Sequence changes in a nanobody against a Bacillus DUF370 protein

A tyrosine on a loop is the only aromatic residue in the site studied here, a surface of a DUF370 domain-containing protein from an unclassified Bacillus. The rest mixes aliphatic, amide and acidic side chains. A structure prediction model supplied every structure and binding outcome below, and nothing was measured.

Target sequence: MYIHVGENIMVRADEMIVMLAKETVQASEQMQKLLEEKEEQIIDIANGPYKSIVFTESDIYLSPIATSTLKRQITELNNHALFI

Starting nanobody: QVQLQESGGGTVQPGGSLKLSCSAAPEIAGSIKNVGWFRQAPGQEREFVAGIKLEDGTTYYADSVKGRFTISRDNAMNAVYLQMNSVKAEDTAVYYCAAQLFGFPIRHQGFYDYWGQGTQVTVSS

In silico complex, binder last:
């Protein structure tokens, strides 16, 4: 099961930990410090303005996709899995 | 209106020195947390050069410029400087000043909110 996080980049849904809006991270000094500690894991796939930050087990993605869109993908995957 | 402006670019001989300046408009100067310098050579991606946290003065450098470049600040003038010493041909690029309003990692260009227009540095014999 994969979630589209920008352009041609796919992330395994079962490896996702949390998705945060840009504004949420900007409002949290704790999240800013965490990003500094994990700087080497940051992958910028937005190449400009980003809308969300996606935390996974291995990497942290700067995504051009809003969290509402990412959450909708997860909801659709869960609904599909229930009907299989 | 220009929010960040670079100055001090030009032509310099290999082994020479050049000092770049970055000034912020008064409207944003008090809100800036971090300042970074980036550069872009023709046909290359923009890359981090140096950065400074304004809160405590901590500095950061790309490996390619360590020991040759020094980033510093002048709080009275709301200015940040990049002293470029022992310059090499590979230092030829457009140099950009950038500012962060939040305490994000300083090396990643995606976290910078304001960008200057760039100043050309050319290292030639």

Residues are numbered sequentially along each chain, not by an antibody scheme. At the start, the nanobody's CDR2 held the target's helical Glu36 through a salt bridge from Lys53 and a hydrogen bond from Tyr60. CDR3, where all the mutations fell, stretched from the target's Val25 and Gln26 across to Ile42, Tyr50 and Leu62. Each variant was built on the best design so far, the incumbent, and compared with it. Mutations always refer to the nanobody.

1. Phe104Ile was predicted to diminish binding. The phenylalanine had rested against the target's Val25, Gln26, Gln32 and Leu35, whereas the variant could not be placed reliably. Isoleucine is also hydrophobic, but its branch next to the backbone may have suited this loop poorly.

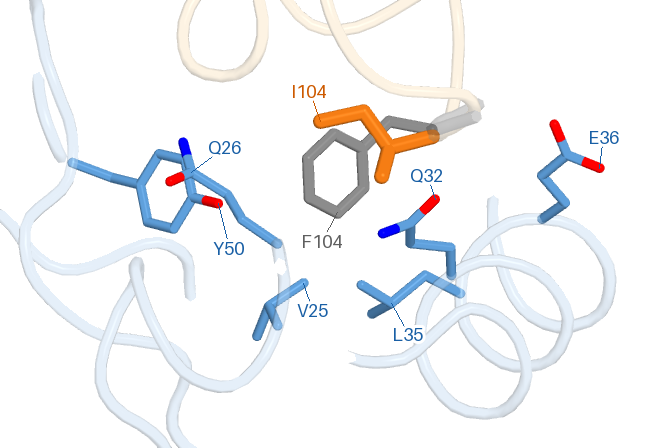
Phe104Ile near the target's Val25, Gln26, Gln32 and Leu35, with the old side chain gray, the new one orange and target residues blue. These views use one predicted model apiece and draw its polar contacts as dashes; some don't hold up in repeat predictions, and the text doesn't count them.

2. With Phe104Met, Pro105Tyr and Asp113Gln, predicted affinity was far lower. Pro105 had lain against the target's Leu35, Glu36 and Glu39, while Asp113 only grazed Gln26. No dependable complex emerged. Tyrosine adds bulk and removes proline's restraint on the backbone, though any of the mutations could have contributed.

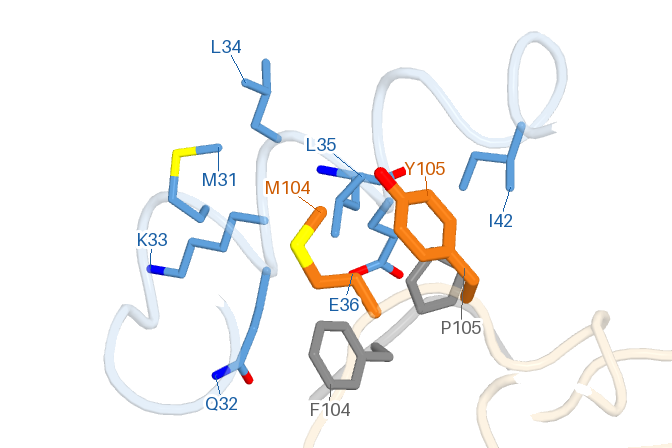
Phe104Met and Pro105Tyr, laid onto the earlier design's pose, near the target's Gln32, Leu35 and Glu36.

3. Gly103Pro, Pro105Ile and Phe111Met were together predicted to be very harmful, and the binding mode became uncertain. Gly103 had made a backbone hydrogen bond to the target's Gln32, and proline both restricts the backbone and lacks an amide hydrogen. The variant also gave up the Phe111 ring, which had covered the target's Ile42, Tyr50 and Leu62.

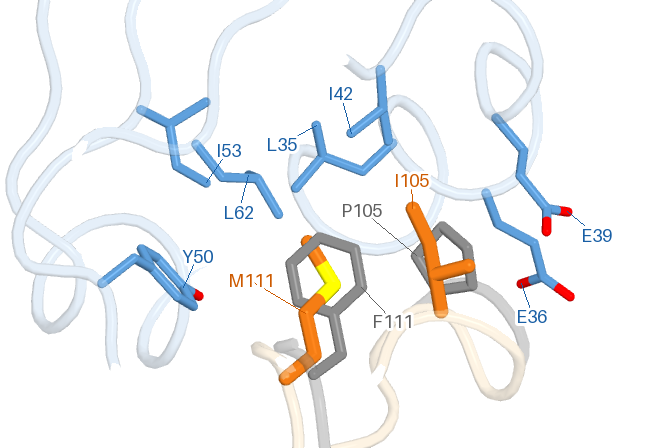
Pro105Ile and Phe111Met beside the target's Leu35, Ile42, Tyr50 and Leu62.

4. Phe102Gln with Pro105Lys was far inferior by the score. Phe102 had leaned on the target's Gln26. A lysine near the target's Glu36 and Glu39 might seem attractive, but no convincing pose formed, so any charge pairing apparently failed to offset the loss of the two rings.

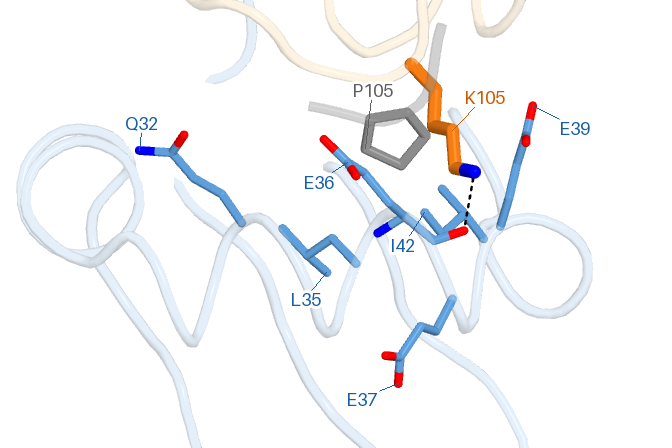
Pro105Lys near the target's Leu35, Glu36 and Glu39.

5. Combining Phe102Trp, Arg107Tyr and Asp113Leu was predicted to diminish binding sharply. Arg107 had lain along the target's Glu39, so tyrosine removed a positive charge beside an acid, while tryptophan enlarged the ring next to Gln26. With the pose unresolved, these effects could not be separated.

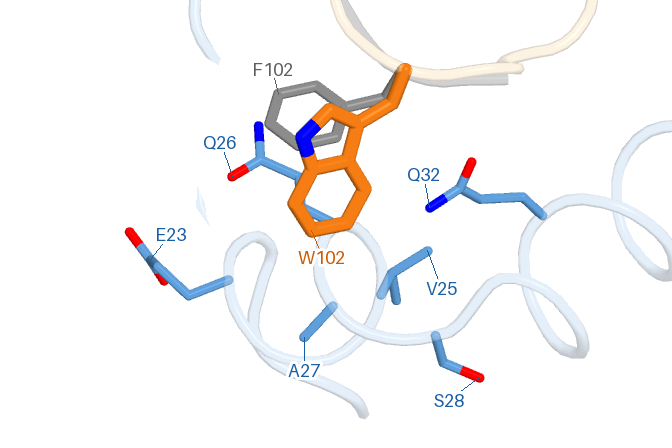
Phe102Trp, laid onto the earlier design's pose, near the target's Val25, Gln26 and Gln32.

6. Phe104Ala was predicted to be harmless, scoring about level with the incumbent, which stayed in place. The ring's contacts with the target's Val25, Gln26, Gln32 and Leu35 vanished. In exchange, Ala104 made a backbone hydrogen bond to Glu36, and Arg107 made one to Glu39. The loop seems to have settled differently, trading packing for polar contacts.

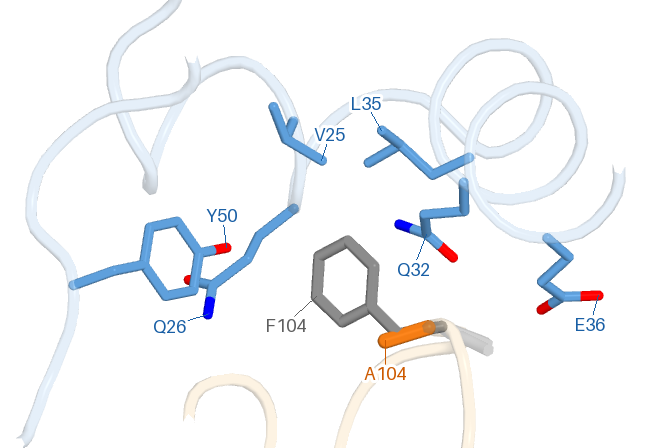
Phe104Ala near the target's Val25, Gln32, Leu35 and Glu36.

7. Predicted affinity was lower for Phe102Asp with Phe104Arg. Charged groups replaced the rings that had touched the target's Gln26 and its neighbors, and the model found no trustworthy arrangement. Charges are costly to shield from water, which may have mattered on this uncharged patch.

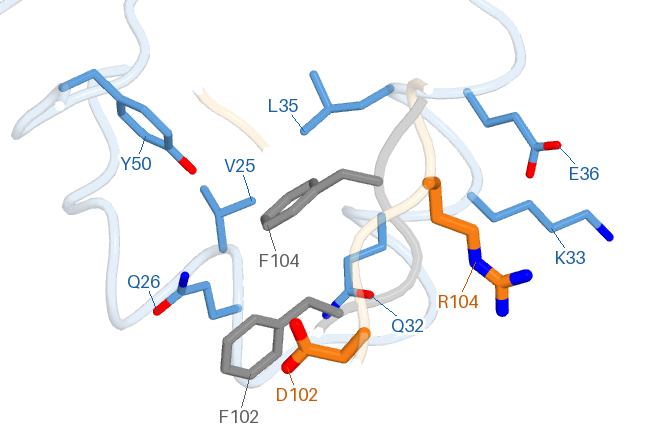
Phe104Arg and Phe102Asp near the target's Val25, Gln26, Gln32 and Glu36.

8. Phe102Leu with Phe104Tyr was predicted to be strongly harmful. Although both changes were fairly conservative, no reliable pose replaced the old contacts around the target's Gln26. The added hydroxyl may have been awkward near Val25 and Leu35, but the contacts do not explain so large a loss.

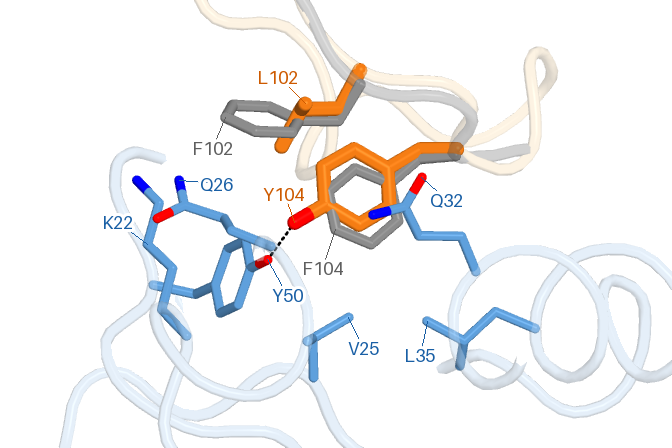
Phe104Tyr and Phe102Leu near the target's Val25, Gln26, Gln32 and Leu35.

9. Gly110Ala was predicted to boost binding greatly, and this variant became the incumbent. Glycine had brushed the target's Asp44 and Tyr50, and alanine brushed Leu62 as well. So light a contact hardly accounts for the gain. Alanine allows fewer backbone conformations than glycine, so it may also have steadied the loop.

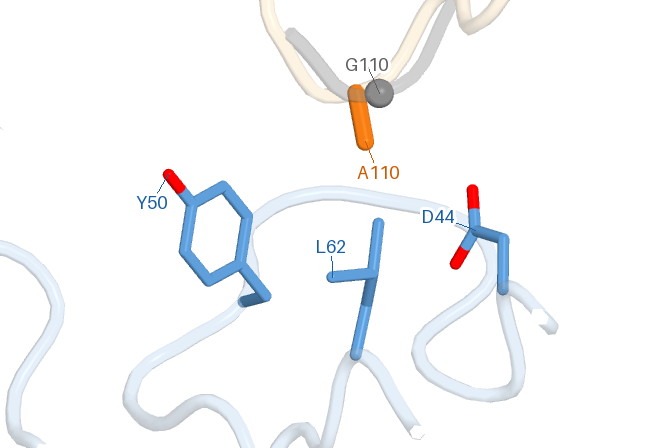
Gly110Ala beside the target's Asp44, Tyr50 and Leu62.

10. Pro105Trp with Phe111Met proved far inferior by the score. In the incumbent, Pro105 nestled against the target's Leu35, Glu36, Glu39 and Ile42, and Phe111 met Ile42, Tyr50 and Leu62. The variant had no well-defined placement. Tryptophan may have overfilled the proline's space, although flexible methionine could have shared the blame.

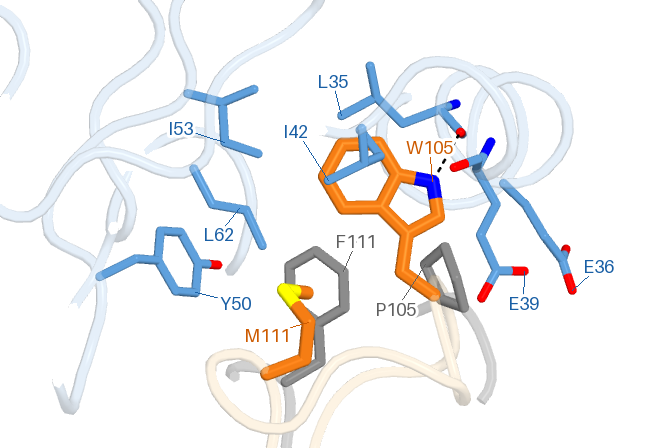
Pro105Trp and Phe111Met near the target's Leu35, Glu39, Ile42, Tyr50 and Leu62.

11. Gln100Leu with Phe104Gly gave much lower predicted affinity. Position 100 made no lasting target contact before or after. As with alanine at 104, the ring's packing gave way to backbone hydrogen bonds with the target's Glu36 and, from Arg107, Glu39. Phe111 gained the target's Leu35 and Ile53, but Pro105 lost Glu36, and Arg107 lost the salt bridge it had with Glu39 in the incumbent. Glycine may have loosened the loop, or Leu100 may have altered it indirectly.

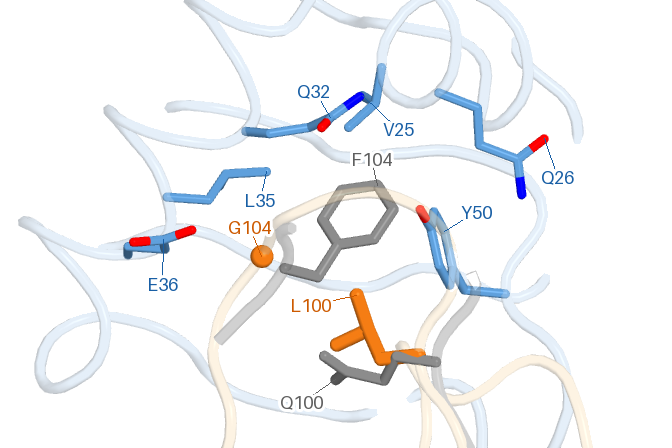
Phe104Gly and Gln100Leu, shown with the target's Val25, Gln32, Leu35 and Glu36.

12. Pro105Ile with Arg107Thr was predicted to diminish binding severely, leaving no credible pose. Threonine is short and neutral, so it could not reproduce the arginine's salt bridge to the target's Glu39. Isoleucine kept position 105 nonpolar but presumably could not shape the backbone as proline had.

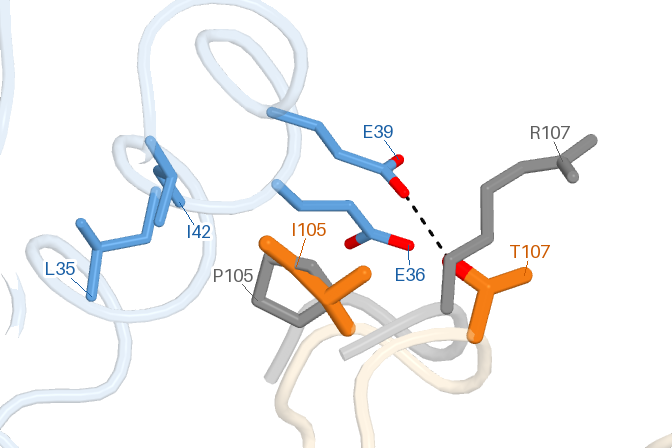
Pro105Ile and Arg107Thr near the target's Leu35, Glu36, Glu39 and Ile42.

13. Gly103Asn with His108Phe was predicted to be helpful, and both were carried forward. Asn103 kept the backbone hydrogen bond to the target's Gln32, and Phe108 lay against Glu39 and Ile42 as histidine had. Meanwhile Arg107 stopped packing along Glu39, and Phe111 left Ile42. A less polar ring may have suited Ile42 better, but neither mutation was tested alone.

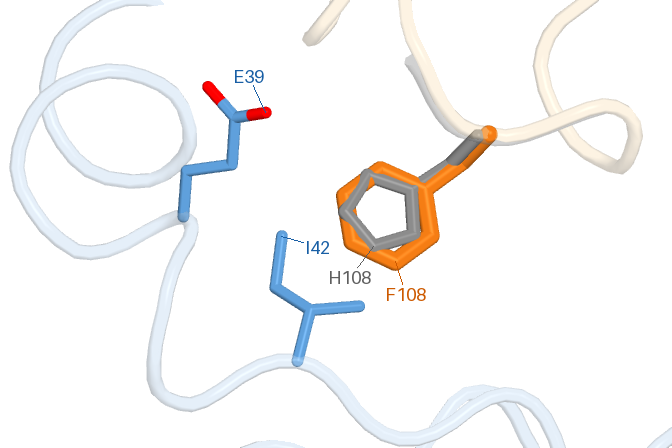
His108Phe against the target's Glu39 and Ile42.

14. Phe102Tyr, Phe104Leu and Phe111Leu were jointly superior by the score and gave a new incumbent. Tyr102 stayed on the target's Gln26, and Leu111 on Tyr50 and Leu62. Leu104 retained only Gln32, and Asn103 lost its hydrogen bond there. Phe108 and Ala110, however, now pressed against Leu62, and Ala110 gained a backbone hydrogen bond to Asp44. The smaller leucines may have let this part of the loop sit closer to the target's strands.

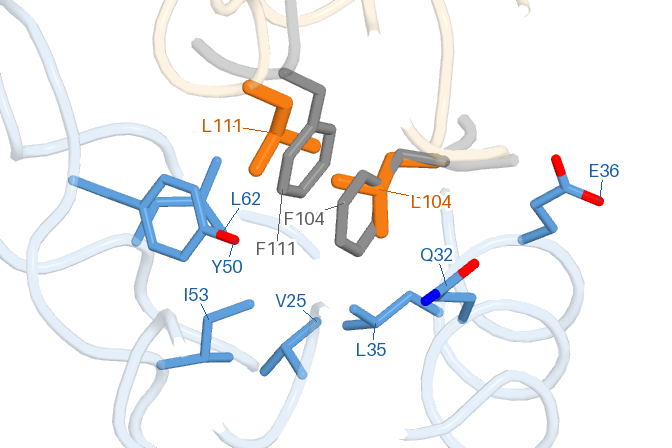
Phe104Leu and Phe111Leu near the target's Gln32, Leu35, Tyr50 and Leu62.

15. Leu104Ser lowered predicted affinity dramatically. Leucine's contact with the target's Gln32 disappeared, and serine merely skimmed Glu36. Size alone is an unlikely explanation, since alanine had been tolerated in the starting design. Serine's polarity, or the lack of the compensating hydrogen bonds seen with alanine, may have mattered more.

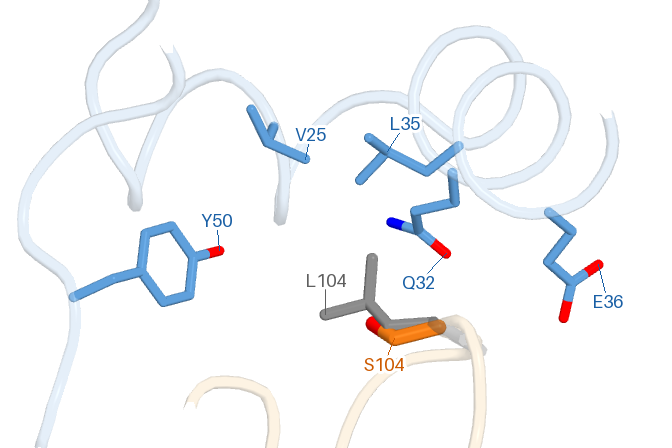
Leu104Ser near the target's Gln32, Leu35 and Glu36.

16. Ala110Leu with Asp113Ser was predicted to be highly harmful. Leu110 touched the target's Asp44, Ala46 and Leu62, but the backbone hydrogen bond to Asp44 was gone, as was Phe108's contact with Leu62. Asn103 regained its bond to Gln32, while Ser113 lost the faint touch on Gln26. The bulkier leucine may have propped the loop away from the strands, though a role for the serine cannot be excluded.

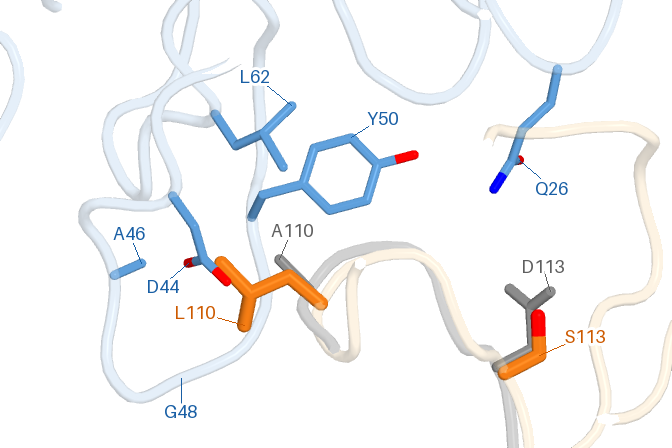
Ala110Leu and Asp113Ser, shown with the target's Gln26, Asp44, Ala46 and Leu62.

Variant 14 was the best design overall. It carried Phe102Tyr, Gly103Asn, Phe104Leu, His108Phe, Gly110Ala and Phe111Leu, had a confidently modelled interface, and was far superior to the start by the score.

Final nanobody: QVQLQESGGGTVQPGGSLKLSCSAAPEIAGSIKNVGWFRQAPGQEREFVAGIKLEDGTTYYADSVKGRFTISRDNAMNAVYLQMNSVKAEDTAVYYCAAQLYNLPIRFQALYDYWGQGTQVTVSS

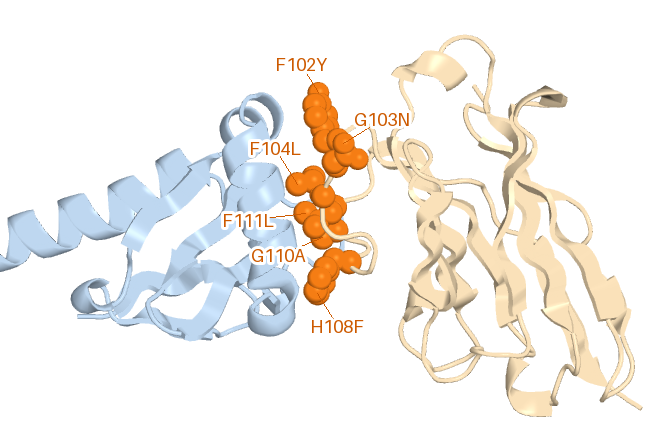
The whole final complex, with the target pale blue, the nanobody pale orange and the side chains that differ from the start as orange spheres.

Against this target, the predictions favor a hydrophobic CDR3 supported by positive charges that meet the helical glutamates. The nanobody's Arg107 paired with the target's Glu39, and Lys53, never mutated, with Glu36. Around the target's Ile42, Tyr50 and Leu62, the preferred arrangement was phenylalanine at 108, alanine at 110 and leucine at 111. That alanine, with its backbone bonded to Asp44, was the only mutation shown to help on its own. At the other end, the predictions favor an aromatic ring at 102 against Gln26 and a nonpolar residue at 104 near Gln32. Shape seemed to matter at 104, where leucine and phenylalanine served and alanine was tolerated, but isoleucine and serine each scored lower.

The predictions discourage replacing Pro105, which lay against the target's Leu35, Glu36, Glu39 and Ile42, as well as removing Arg107, adding charges at 102 and 104, or putting a bulky residue at 110. These cautions rest on variants with several mutations, so each is less certain than a result from a single substitution.